Researcher: A loop tryptophan stands out among the glutamates and histidines at this site on BEH_09235, a putative bacterial metal-dependent hydrolase. The design against it is an 84-residue minibinder.

Target sequence: MERRYPIGTFVKPSTFTQEDKKSYIDEIKNLPERLTKAVESLEERALDKAYRDGGWTIRQVVHHVADSHMNSFIRFKLALTEENPTIRPYDEGKWAELPDYKADVHESLLLLQALHRRWVTLLERMTEEDYGRTFRHPETEETLTLYEALALYAWHGNHHLAHVNIVGEK

Starting binder: GKPIRDYPVEELLALARSRAANGEPILAYANLYEYYVPALPRERTELRPLIKEVRPLVTPEERKEGRERARAANPGAVYAMIAQ

Folding the sequences together gives this model.
Amino acid sequence: MERRYPIGTFVKPSTFTQEDKKSYIDEIKNLPERLTKAVESLEERALDKAYRDGGWTIRQVVHHVADSHMNSFIRFKLALTEENPTIRPYDEGKWAELPDYKADVHESLLLLQALHRRWVTLLERMTEEDYGRTFRHPETEETLTLYEALALYAWHGNHHLAHVNIVGEK
Amino acid sequence: GKPIRDYPVEELLALARSRAANGEPILAYANLYEYYVPALPRERTELRPLIKEVRPLVTPEERKEGRERARAANPGAVYAMIAQ
Repeated sequence: MERRYPIGTFVKPSTFTQEDKKSYIDEIKNLPERLTKAVESLEERALDKAYRDGGWTIRQVVHHVADSHMNSFIRFKLALTEENPTIRPYDEGKWAELPDYKADVHESLLLLQALHRRWVTLLERMTEEDYGRTFRHPETEETLTLYEALALYAWHGNHHLAHVNIVGEK
Repeated sequence: GKPIRDYPVEELLALARSRAANGEPILAYANLYEYYVPALPRERTELRPLIKEVRPLVTPEERKEGRERARAANPGAVYAMIAQ
């Protein structure tokens, strides 16, 4: 399969179920440990290899996941406290070129551990009504429910974990 | 013509600026957005200023064509872009 979408593209869930909610939360809960193990199994040189031509290096992928999920946590809080807020998108390409993306990947792996603990605390206590709340992404002009966002970010973490694994299988 | 995604970014930028200046902002927006959604992060960085320039020249309804073309061409890419 293509290196761009090694676990396939995201498919929006159609209905809320408690079983699926718990599965998505478990994927988010376990991602920091799974990502840490995948990264630590790589040789140091592999961190500076791209997962595909023109794509990010694994070092950039790890720091990107931390940035993306920090933004996601904020988006959840905005949607829980405001009515359909328009979130602020960011230039992920420019962020990946900032000097902190050259840092030790363990800085972002540590950040993800703490971030995901707080995020999971929130996700586990949200009601079904809370998961129906929305935010608007102004670049795509899409409005997502928090349930759809939950599924999206469970996929997103696994998507990038698969990118790390692609480089490790060489 | 060749598919939008096969254009070099600089040629796409020049074409889109010309179309916006010559009264074709709907087509400019649709072509840019179809390229933008599946683009590499560095390409999105280059395209973003022009999309922001063209977007207010078209109505939300007119921008729907670009969104539908991008979805049809790359069904999951729009949601990947939201997470990124």

Modeller: The structures and binding outcomes here are all predictions, with no measurements behind them. Each trial mutates the best design so far and is compared with it, and only improvements carry forward.

Researcher: Will I82E, in the binder's fifth helix, let it engage the target more strongly?

Modeller: No, far less strongly, by prediction. The isoleucine nestles against target H137, T140, E142, L144 and L152, while its backbone hydrogen-bonds to target R75. With glutamate, the binder cannot be placed reliably. Burying a charge beside leucines and another glutamate is probably costly.

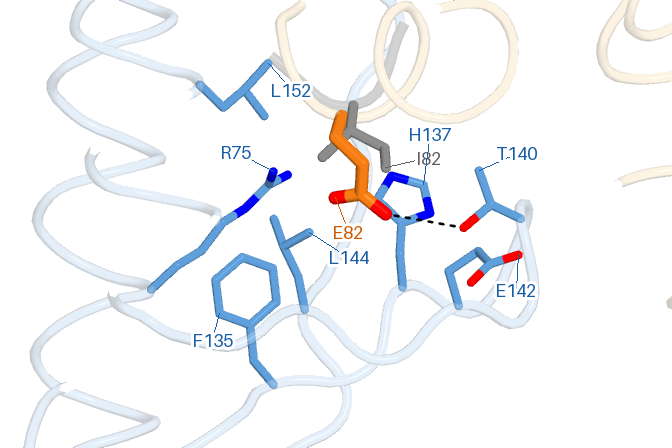
I82E with nearby target residues including H137, E142, L144 and L152, with the old side chain gray, the new one orange and the target's residues blue. Dashes in these pictures mark polar contacts in a single prediction; a bond that most other predictions lack is treated as absent in the text.

Researcher: Does G76H, in a binder loop, weaken the interaction?

Modeller: Yes, the predicted interaction weakens. Glycine only grazes target T9 and F10, whereas histidine rests on target F10 and V11, and hydrogen bonds appear elsewhere. Those gains don't explain the result; perhaps the loop needs glycine's backbone freedom.

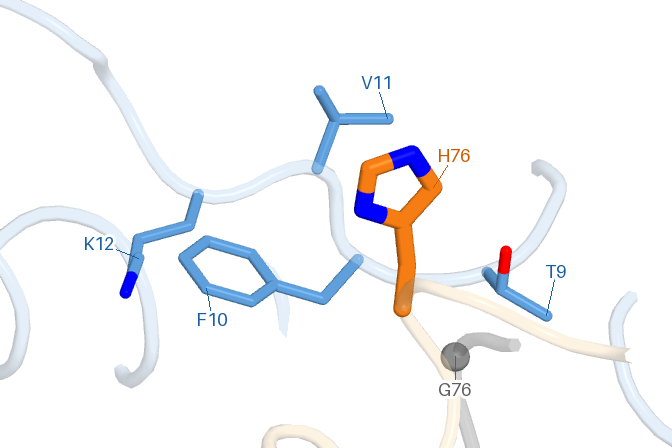
G76H beside target T9, F10, V11 and K12.

Researcher: Does R55K, in the third helix, disrupt association with the target?

Modeller: No, modelled association is about the same. Arginine hydrogen-bonds to the backbone of target E139. Lysine bonds to that of target P138 instead and leans on E141, apparently an even trade. The binder keeps R55.

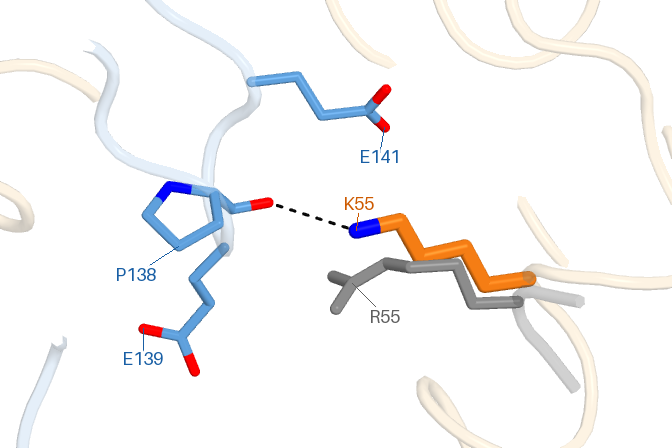
R55K with target P138, E139 and E141.

Researcher: Does R63L, in the fourth helix, tend to improve or spoil binding?

Modeller: It tends to spoil predicted binding. Arginine forms a salt bridge with target E141, while leucine finds no lasting contact. Losing a positive charge beside this acidic strand is the likely cost.

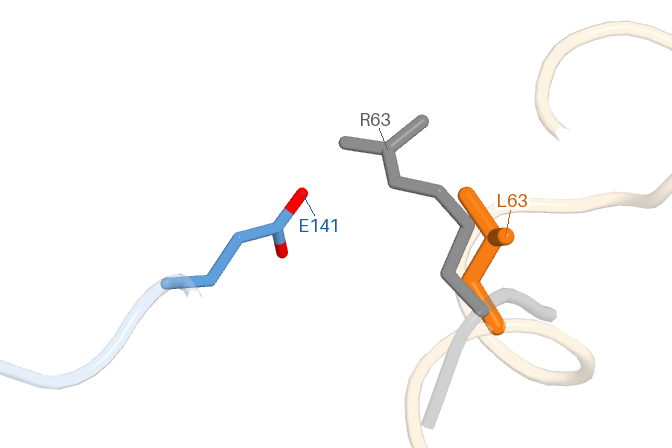
R63L with target E141.

Researcher: Will I82W make the binder engage more strongly?

Modeller: No, it is expected to engage less strongly. Tryptophan keeps most of isoleucine's partners, but both it and binder A83 lose touch with target L152. The bulky ring probably fits this recess less well.

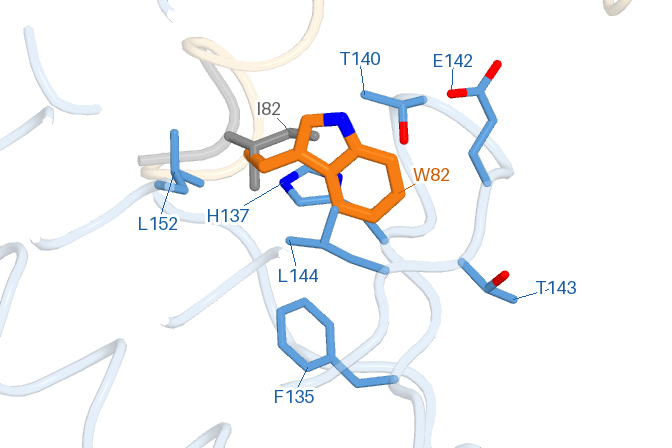
I82W among target residues including H137, T140, L144 and L152.

Researcher: Does the smaller side chain of I82T weaken the interaction?

Modeller: Yes, the computed interaction weakens. Threonine retains the backbone bond to target R75 but also misses target L152. It branches like isoleucine, which suggests that nonpolar reach matters as well as shape.

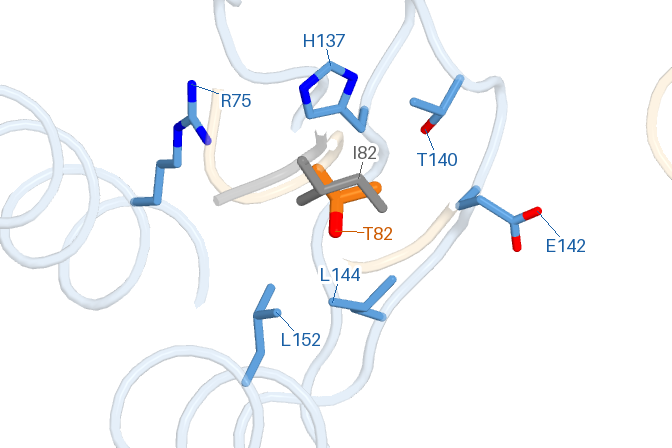
I82T with target R75, H137, T140, E142, L144 and L152.

Researcher: Does Y79A, in the fifth helix, disrupt association?

Modeller: Yes, predicted association suffers. Tyrosine spans target F10, K12, E142 and L144, while alanine reaches only F10. The large ring seems useful for bridging the target's loop and strand.

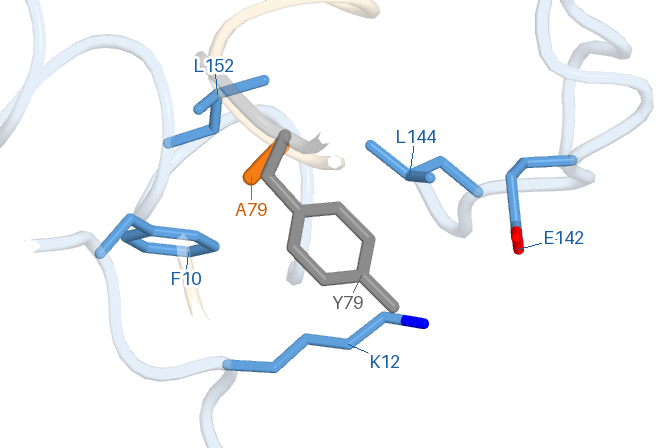
Y79A with target F10, K12, E142, L144 and L152.

Researcher: Does Y33F, in the second helix, improve or spoil binding?

Modeller: It improves predicted binding and is carried forward. Tyrosine merely brushes target E139 and T140, whereas phenylalanine settles against T140. Binder Y29 gains a hydrogen bond to target E141, binder V37 gains a backbone bond to target Y5, and binder Y36 switches from target E139 to E92. Some contacts go, including binder R48's salt bridge with target D91. Removing the hydroxyl may let the helix seat better.

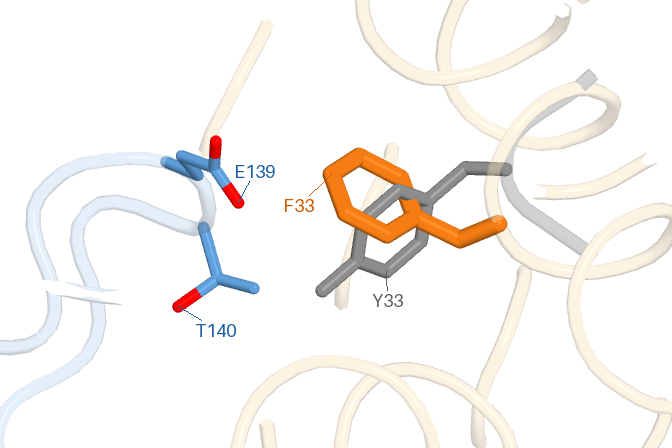
Y33F near target E139 and T140, with the old binder laid onto the new pose.

Researcher: With F33 in place, will V37L in the same helix strengthen engagement?

Modeller: No, modelled engagement is weaker. Valine lies against target Y5 and hydrogen-bonds to it through the backbone, but leucine holds no stable contact. Several contacts revert to their starting pattern, suggesting that the longer side chain undoes the helix's new seating.

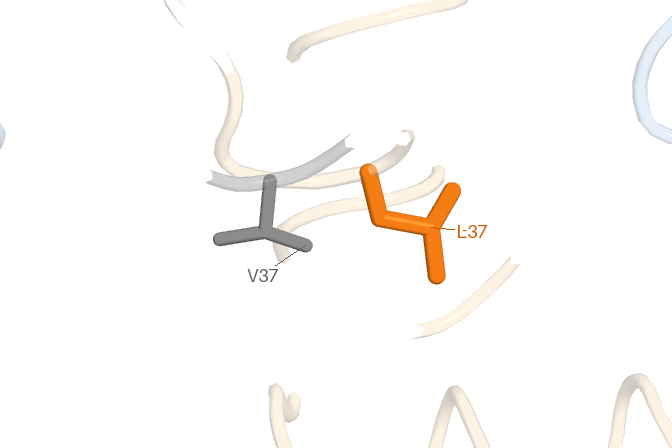
V37L, with the old binder laid onto the new pose and no target residue near enough to draw.

Researcher: Does V58L, in a binder loop, weaken the interaction?

Modeller: No, the predicted interaction tightens, so V58L joins Y33F in the best design so far. Neither valine nor leucine consistently touches the target, and binder M81 loses a backbone bond to target H137. The contacts don't explain the gain, though better packing within the binder is possible.

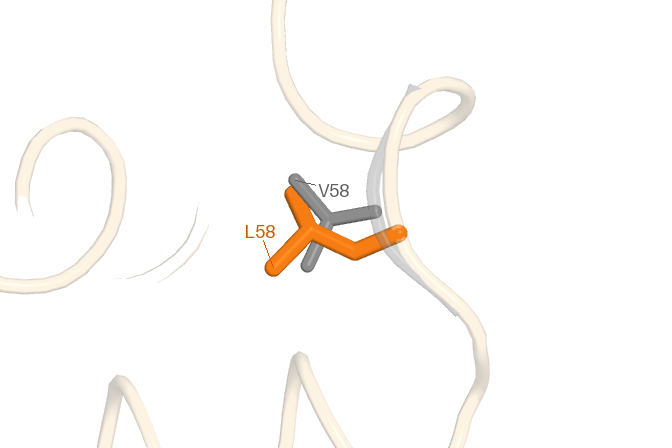
V58L, with no target residue near enough to draw.

Researcher: Does P38Q, in the loop after the second helix, disrupt association?

Modeller: Yes, computed association is weaker. Glutamine keeps the backbone bond to target R4 but loses proline's packing there and its backbone bond to target R52. Proline's rigid ring may hold the loop in a shape that meets both.

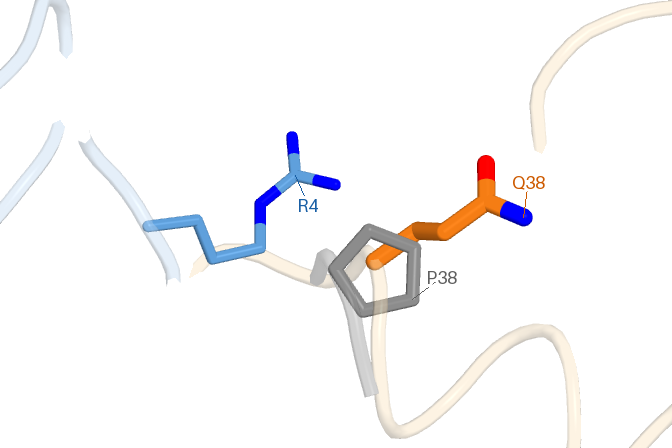
P38Q beside target R4.

Researcher: Does G76Q tend to help binding or spoil it?

Modeller: It is predicted to spoil it. Where glycine hardly makes contact, glutamine reaches target Y5, T9 and W155 and bonds to F10's backbone. However, hydrogen bonds from binder P38 to target R4 and binder R44 to target Y5 disappear. As with histidine, a side chain here may cost more than its contacts return.

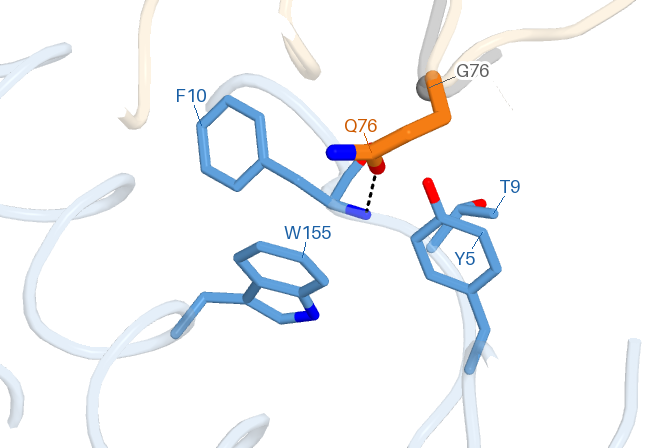
G76Q with target Y5, T9, F10 and W155.

Researcher: Will Q84D, at the binder's C-terminus, give stronger engagement?

Modeller: No, expected strength is about the same, so Q84 stays. Glutamine hydrogen-bonds to target H64 and touches Y90 and E92. Aspartate adds bonds to target H156 and H160, but binder I82 loses contact with target T140. The gains and losses may cancel.

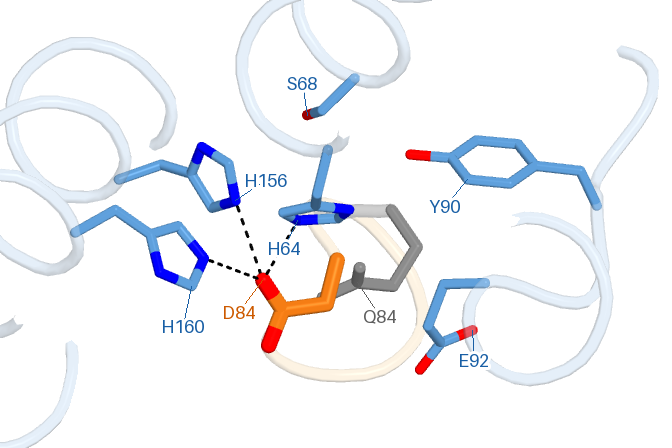
Q84D among target residues including H64, Y90, H156 and H160.

Researcher: Does R48F, in the third helix, weaken the interaction?

Modeller: No, the predicted interaction is essentially unaffected, and R48 stays. Phenylalanine gives up arginine's salt bridges with target D91, E92 and E139 but lies against D91 and E139. Binder K52 and R55 now pair with target E139, which may compensate.

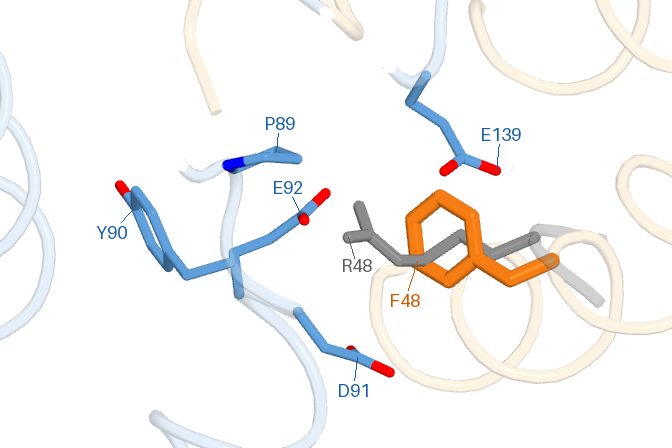
R48F with target P89, Y90, D91, E92 and E139.

Researcher: Does R63H disrupt association?

Modeller: Yes, severely, according to the prediction. Histidine still touches target E141, but a hydrogen bond replaces the salt bridge, and binder R55 and R67 lose contacts with target E139 and E141, respectively. Histidine is mostly neutral, so charge again seems important. Why the penalty exceeds leucine's is unclear, and the parent designs differ.

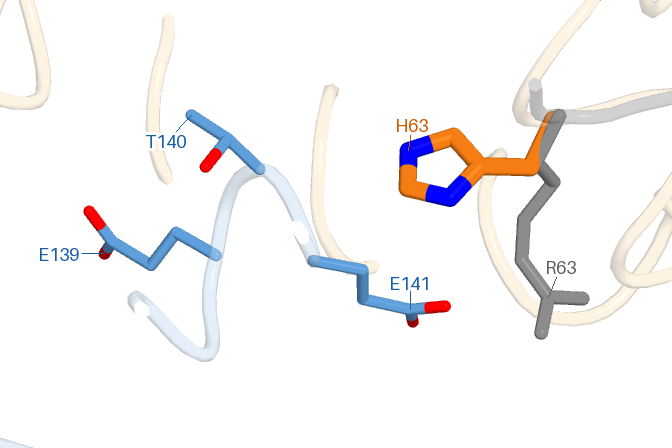
R63H with target E139, T140 and E141.

Researcher: Does A39I, in the loop before the third helix, improve or spoil binding?

Modeller: It seems to do neither in the prediction, so A39 stays. Both residues bond to target R52 through the backbone, an arrangement that apparently tolerates extra nonpolar bulk.

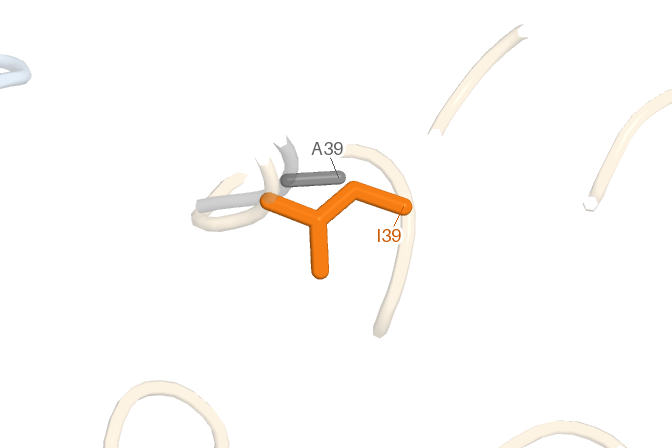
A39I, with no target residue near enough to draw.

Researcher: Will A39E let the binder engage more strongly?

Modeller: No, modelled engagement is far weaker. Glutamate trades the bond to target R52 for contacts with target Y51, W56 and H160, while binder V37 and P38 lose their backbone bonds to the target. Since isoleucine is tolerated, charge is likelier than size to be what displaces the loop.

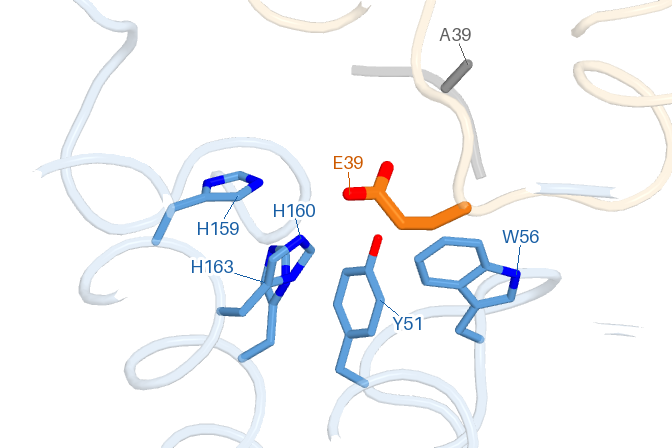
A39E near target Y51, W56, H159, H160 and H163, with the old binder laid onto the new pose.

Researcher: Does R71W, in the fourth helix, weaken the interaction?

Modeller: Yes, it is expected to weaken it. Arginine's salt bridge with target E142 disappears, and tryptophan finds no steady partner. An aromatic ring seems a poor substitute for charge along this strand.

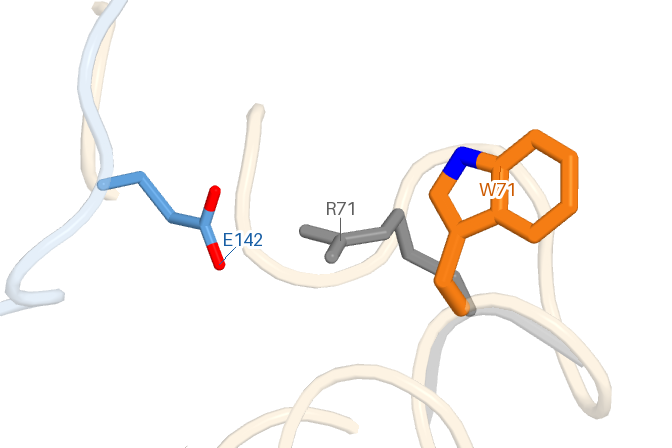
R71W with target E142.

Researcher: Which design comes out best overall?

Modeller: The one carrying Y33F and V58L. Its predicted binding is far better than the starting binder's, and its interface is modelled with confidence.

Its sequence is: GKPIRDYPVEELLALARSRAANGEPILAYANLFEYYVPALPRERTELRPLIKEVRPLLTPEERKEGRERARAANPGAVYAMIAQ

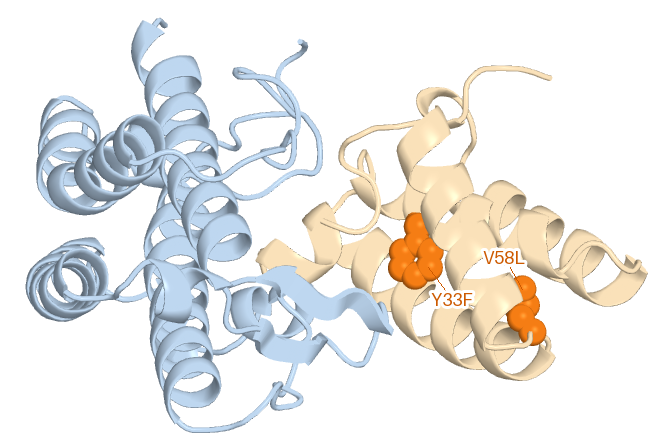
The whole final complex, with the target pale blue, the binder pale orange and the side chains changed by Y33F and V58L as orange spheres.

Researcher: What does this target want from a binder?

Modeller: The predictions favor a fitted nonpolar anchor flanked by positive charge. Binder I82 reaches target L144 and L152, binder Y79 lays its ring on target F10 and K12, and binder F33 meets target T140. Arginines at binder 63 and 71 pair with target E141 and E142, as does the unmutated R67. The binder's V37, P38 and A39 supply backbone bonds to target Y5, R4 and R52. Glycine is preferred at binder 76 and leucine at 58, while 48, 55 and 84 tolerate the replacements tried.

The predictions argue most strongly against glutamate at binder 82 or 39 and histidine at 63. They also disfavor a bulkier or more polar anchor at 82, trimming 79, removing the charge at 63 or 71, lengthening 37 and replacing the proline at 38.